The binder covers a patch of an NADPH-dependent FMN reductase-like domain-containing protein from Hoyosellaceae, where a loop near the N-terminus, neighbouring strands and parts of two helices come together. The binder is a nanobody, numbered sequentially along its chain rather than by an antibody scheme.

Target sequence: MTDSLTVTRVGGMTGEILFIIGSTRPVRVGDQLADEIIRLVEGEGGPGIVVADLKEINLPLLDEPKMPALGQYTHDHTIKWSEMVVGASAVVVLTPEYNWGYPASVKNAIDYLYKEWADKPCLVISYGGGGGKHSYDQLRHVLGRVKTRLVDAPVNLVLKGEYGDDDRLRDPASVIAAHKADIVTAWEQLRSLIDAADD

Starting nanobody: EVQLVESGGGLVQPGGSLRLSCVGSGRNFNTYLVGWYRQAPGQEPEFLARITGFGETEYADSVKGRFTISRDLAKSTVYLQMDYLKPEDTAVYYCNALRRWKNTEAWGQGTQVTVSS

All structures and binding effects here come from prediction, and none from measurement. Each round makes substitutions in the baseline, the best design so far, and compares the result with it.

Q: Do T52S, F54L and R100T confer improved recognition of the target?

A: Yes, predicted recognition improves, and this becomes the baseline. In CDR2, S52 trades contact with target T14 for a hydrogen bond to the G15 backbone. L54 leaves target G15 and I17 but still fills the largely hydrophobic pocket of L18, V50, M84, G87 and A88. In CDR3, T100 hydrogen-bonds to target E16, giving up the arginine's bonds to T14 and G46. Smaller side chains may fit more comfortably, though none can be credited alone.

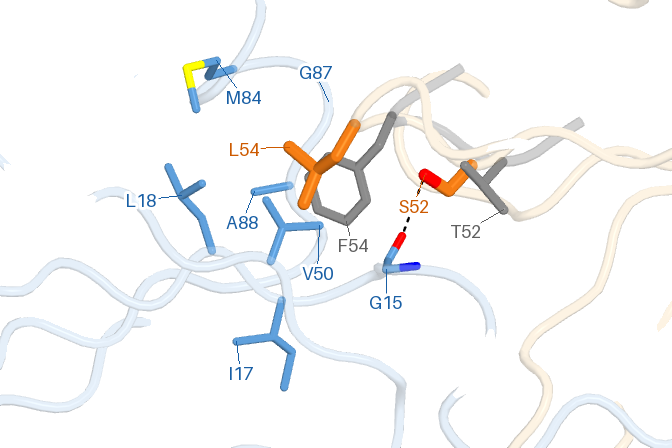
F54L and T52S near target G15, L18, V50 and M84, with old side chains gray, new ones orange and target residues blue. These views use one predicted model apiece and draw its polar contacts as dashes; the text counts only contacts that most of the models share.

Q: How does the L54T, E56H, R99N variant compare with the baseline in affinity?

A: It is predicted to fall far short, with no reliable binding position. Threonine puts a small, polar group where L54 filled the pocket, and neutral N99 cannot keep the salt bridge to target D198. Histidine may also disturb the bond from binder position 56 to the G15 backbone.

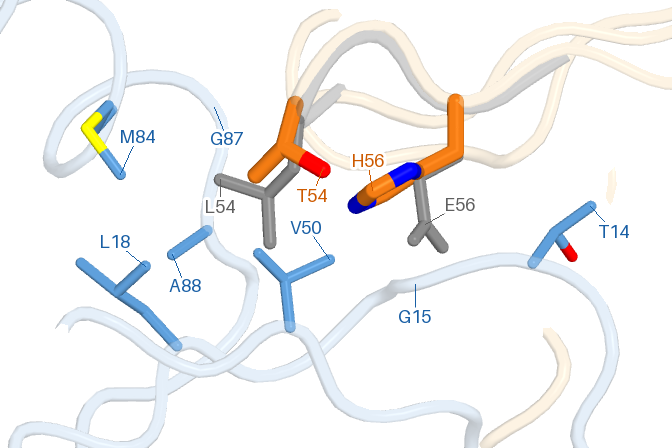
L54T and E56H, overlaid on the earlier pose, near target G15, L18, V50 and M84.

Q: Is complex formation favoured or disfavoured by N28S and E56D?

A: Neither; the prediction is about the same, and the baseline stays. In CDR1, S28 loses the hydrogen bond to the target's A197 backbone. D56 keeps its bond to G15 and adds a salt bridge with target R9. Loss and gain may cancel.

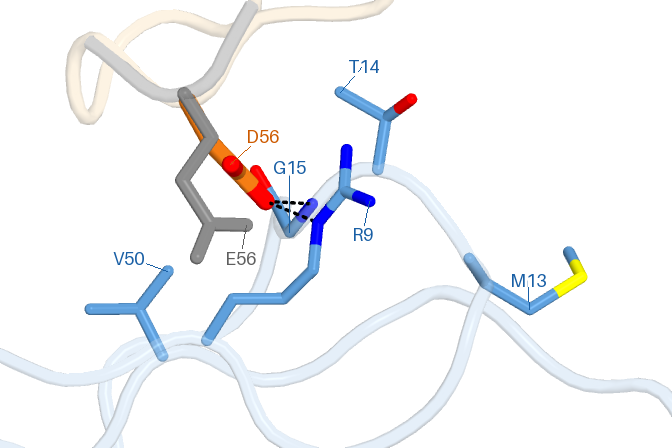
E56D beside target R9, T14, G15 and V50.

Q: Do G53S, T100I and E105Y improve recognition?

A: No, modelled recognition worsens sharply, and the placement becomes uncertain. Isoleucine lacks the hydroxyl that T100 offered target E16. Binder G53 only grazed target E83 and G87, and E105 only V7, though glycine may matter for loop shape.

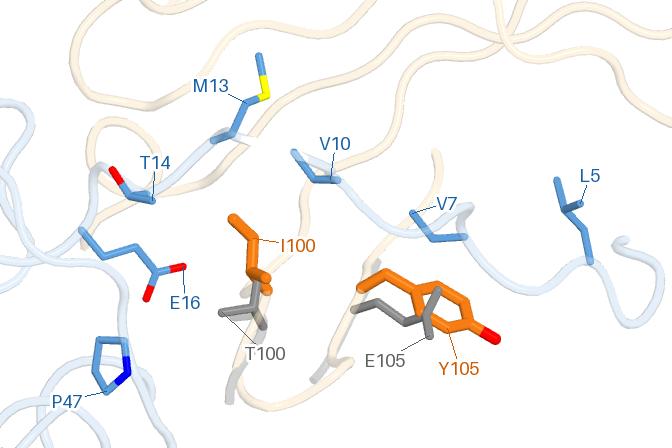
T100I and E105Y with target V7, T14, E16 and P47.

Q: Where does the R50L, G53P, W101F variant stand against the baseline?

A: Far below it in predicted affinity, without a dependable complex. Binder W101 spread across target E16, G46, P47 and I194, a span phenylalanine may be too small to cover. Proline restricts the CDR2 backbone, while R50 had only faint target contact.

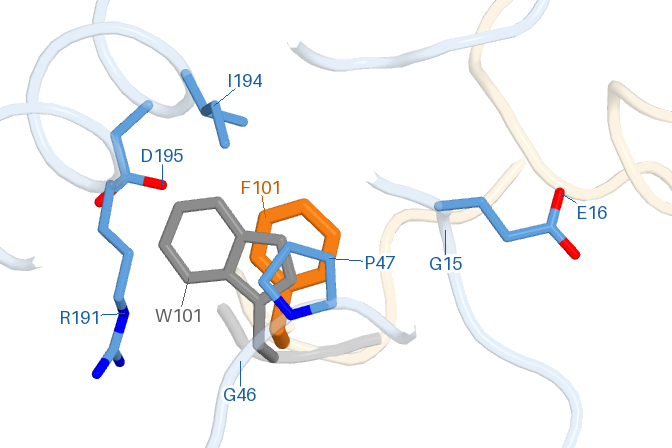
W101F among target E16, G46, P47 and I194.

Q: Do Y32I, R50S and L98Y favour or disfavour the complex?

A: They strongly disfavour it in the model, which settles on no clear arrangement. Binder Y32 rested against target D198 and hydrogen-bonded to it, and isoleucine cannot supply that bond. R50 and L98 were marginal to the interface, so contacts say little about their part.

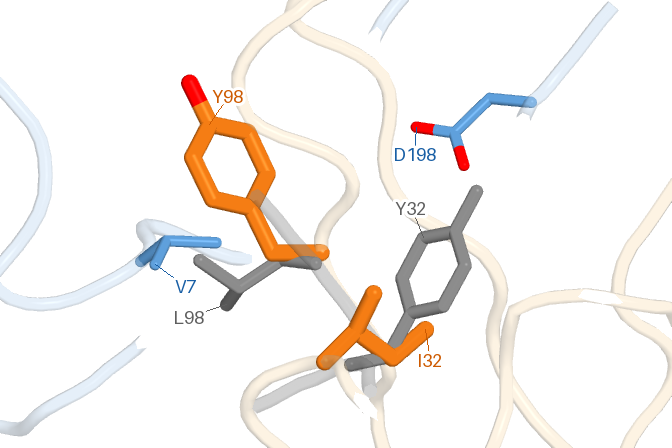
L98Y and Y32I, overlaid on the earlier pose, with target V7 and D198.

Q: Is the target better recognised with Y32G, G53R and E105K?

A: No, the prediction is far worse and the docking unreliable. G32 removes the side chain that met target D198. R53 introduces bulk beside target E83 and G87, where there may be little room, and K105 reverses a peripheral charge.

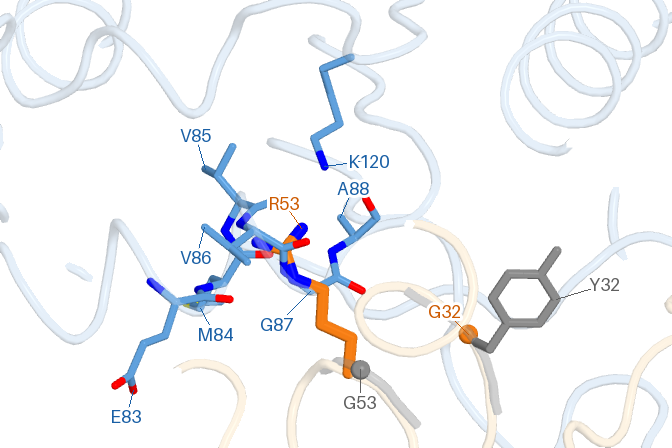
G53R and Y32G, overlaid on the earlier pose, near target E83, V86 and G87.

Q: How does affinity with T31A, L54R and E58F compare with the baseline?

A: It is expected to be much lower, and no trustworthy complex emerges. Arginine brings a charge to the hydrophobic pocket, a probable cost. Alanine shortens binder T31, which lay along target G87, A88 and S89, and phenylalanine replaces the glutamate that touched target M13.

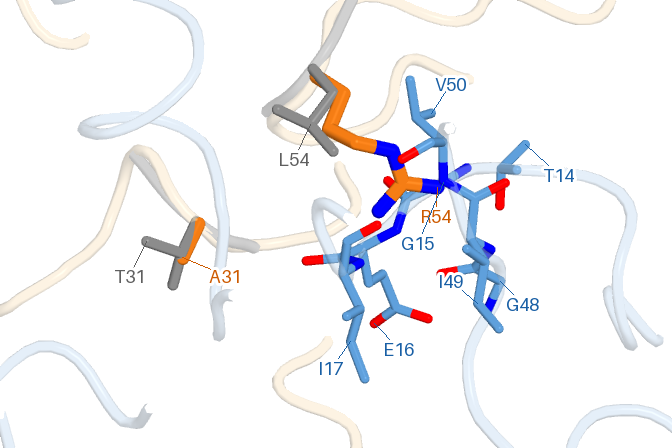
L54R and T31A, overlaid on the earlier pose, near target G15, E16, I17 and V50.

Q: Is complex formation helped or hindered by L54F, R99K and T100G?

A: Hindered, by prediction, although the binder still docks. F54 regains target G15 and I17. However, K99 exchanges the D198 salt bridge for a hydrogen bond to target S89, and G100 loses the bond to E16. Those polar losses may outweigh the wider contact.

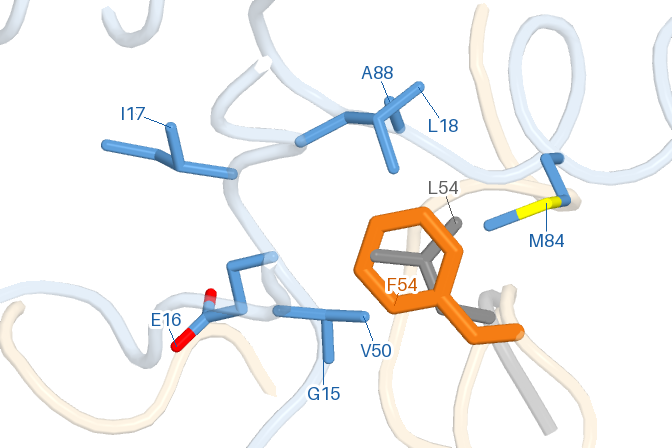
L54F among target G15, I17, L18, V50 and M84.

Q: Do N30H, L54I and W101Y confer improved recognition?

A: No, computed recognition is far worse. H30 leans on target V86, and I54 stays in the pocket. Y101 hydrogen-bonds to target D195 but loses E16 and I194, and binder Y32 comes away from D198. A looser hold on that helix may explain the drop.

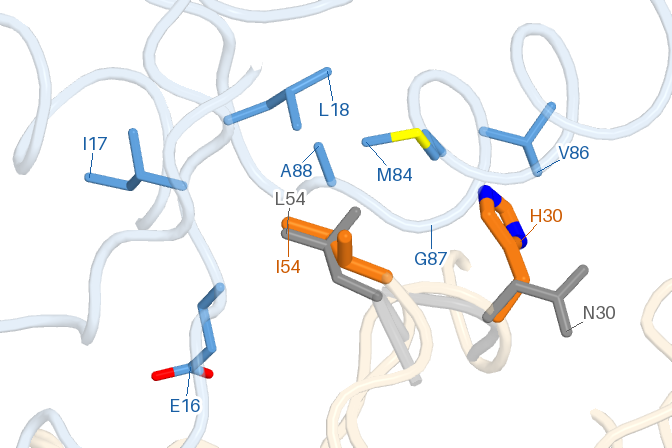
L54I and N30H near target L18, M84, V86 and A88.

Q: How does the L54I, L98F variant compare with the baseline?

A: It outperforms it in predicted affinity and becomes the new baseline. I54 keeps target L18, V50, M84 and A88 while leaving E16 and G87. F98, like the leucine, only brushes target E16, and binder R99 gains contact with I194. These shifts do not clearly explain the gain, but they suggest that I54 alone did not cause the previous round's drop.

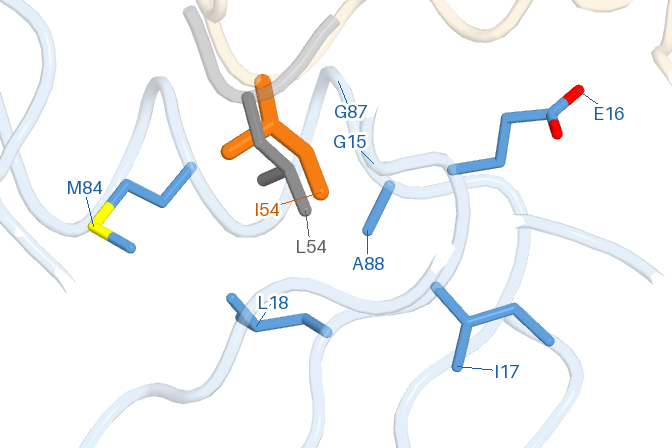
L54I beside target L18, M84 and A88.

Q: Is the complex favoured or disfavoured by G53P and W101Y?

A: Strongly disfavoured in the prediction, with no settled position. In this baseline W101 contacts target E16, P47, R191 and I194 and hydrogen-bonds to D195. Tyrosine's smaller ring may not do all that, and proline may distort CDR2.

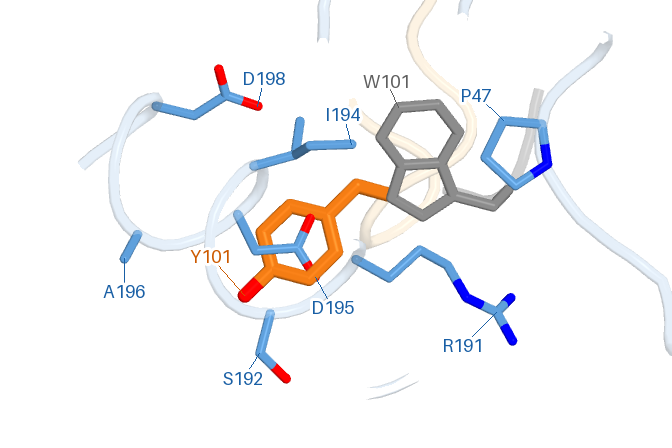
W101Y, overlaid on the earlier pose, with target P47, R191, I194 and D195.

Q: Do I54L, E56Q and N103G improve recognition?

A: Yes, modelled recognition improves, and all three enter the baseline alongside F98. L54 recovers target G87. Neutral Q56 keeps the G15 backbone bond and V50 contact while adding target R9 and T14, which may help. Position 103 in CDR3 has no lasting target contact before or after, so any effect there is probably indirect.

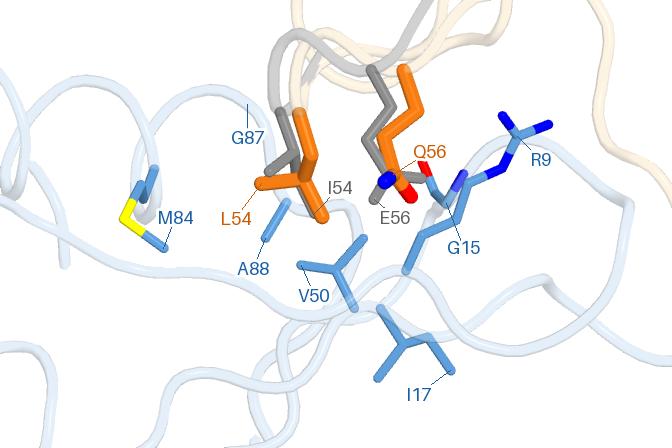
I54L and E56Q with target R9, G15, V50, M84 and G87.

Q: How does the T31V, S52V, K102M variant fare against the baseline?

A: Its predicted affinity falls far short, and its placement is doubtful. Each substitution removes a polar group. Binder T31 loses its hydroxyl beside target S89, S52 loses the one able to bond to the G15 backbone, and M102 cannot keep the lysine's salt bridges with target D195 and D198.

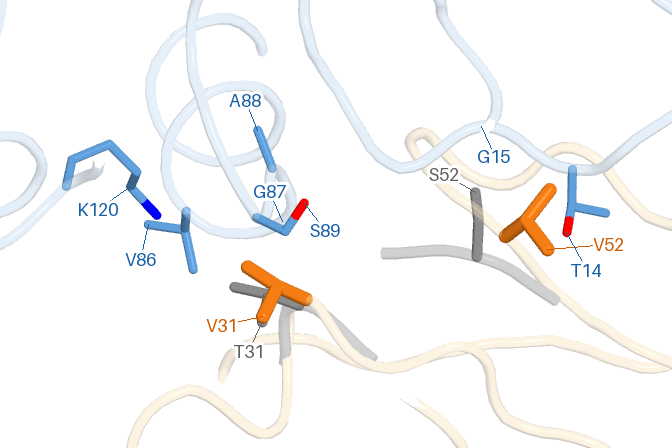
T31V and S52V, overlaid on the earlier pose, near target G15, G87, A88 and S89.

Q: Do L33V, G53A and E58D favour complex formation?

A: No, they are predicted to disfavour it greatly, leaving no credible docking. Valine may not reach target T14 and E16 as L33 did, and E58 hardly met the target. Even alanine may be too much at binder position 53, although it is not tested alone.

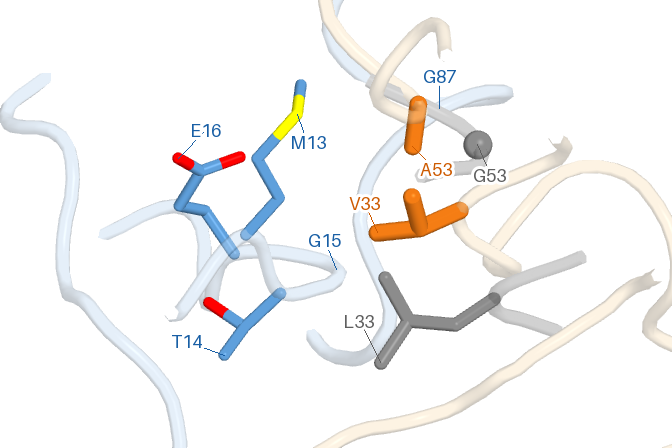
L33V and G53A near target T14, E16 and G87.

Q: Do L54I, T100G and W101Y confer better recognition?

A: No, computed recognition is far worse, with an uncertain pose. I54 has been tolerated before, so suspicion falls on CDR3. There T100 bonded to target E16 and the G46 backbone, and W101 bridged target P47 and the helix carrying I194.

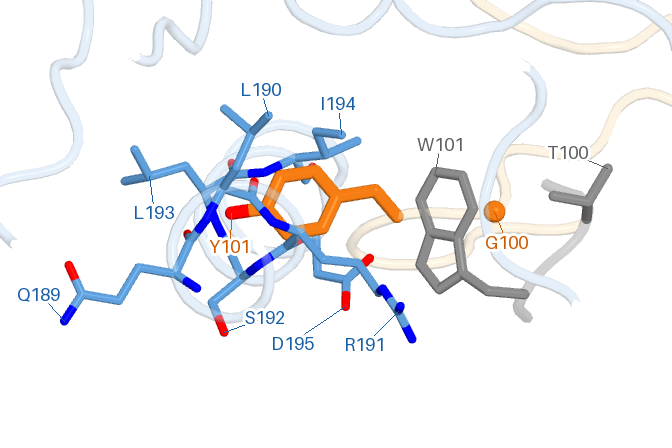
W101Y and T100G, overlaid on the earlier pose, near target R191, I194 and D195.

Q: How does the T31I, Y32F variant compare with the baseline?

A: It is expected to fall far short, and cannot be placed reliably. Phenylalanine keeps the ring but lacks the hydroxyl for target D198. Isoleucine is bulkier and less polar than threonine against target G87, A88 and S89. Either could be responsible.

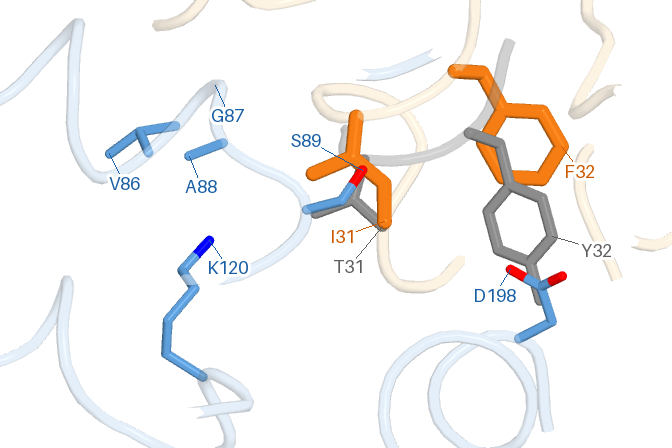
T31I and Y32F with target G87, A88, S89 and D198.

The best design is the baseline from round 13, carrying T52S, F54L, E56Q, L98F, R100T and N103G. Its modelled interface is confident, and it is predicted to bind far better than the start.

Final nanobody: EVQLVESGGGLVQPGGSLRLSCVGSGRNFNTYLVGWYRQAPGQEPEFLARISGLGQTEYADSVKGRFTISRDLAKSTVYLQMDYLKPEDTAVYYCNAFRTWKGTEAWGQGTQVTVSS

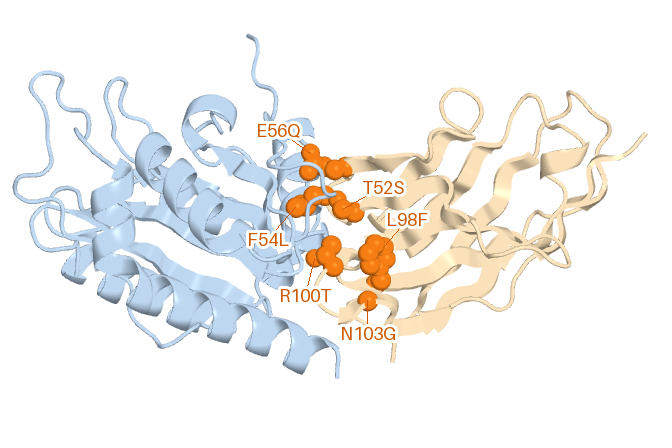
The whole final complex, with the target pale blue, the binder pale orange and side chains that differ from the start as orange spheres.

The predictions favour leucine or isoleucine at binder position 54, in the pocket of target L18, V50, M84 and A88. Along the target's T14 to E16 loop, they favour neutral hydrogen-bonding side chains: S52, Q56 and T100. At the target's C-terminal helix, they favour binder Y32, R99 and K102 facing acidic D198, with K102 also reaching D195 and W101 spanning P47, R191 and I194. Binder T31 suits the G87 to S89 stretch.

Because substitutions came in groups, the cautions are inferences. The predictions argue against polar or charged residues at binder position 54, any replacement tried for G53, T31 or Y32, smaller rings at 101, and removing the groups that bond to target E16, D195 and D198.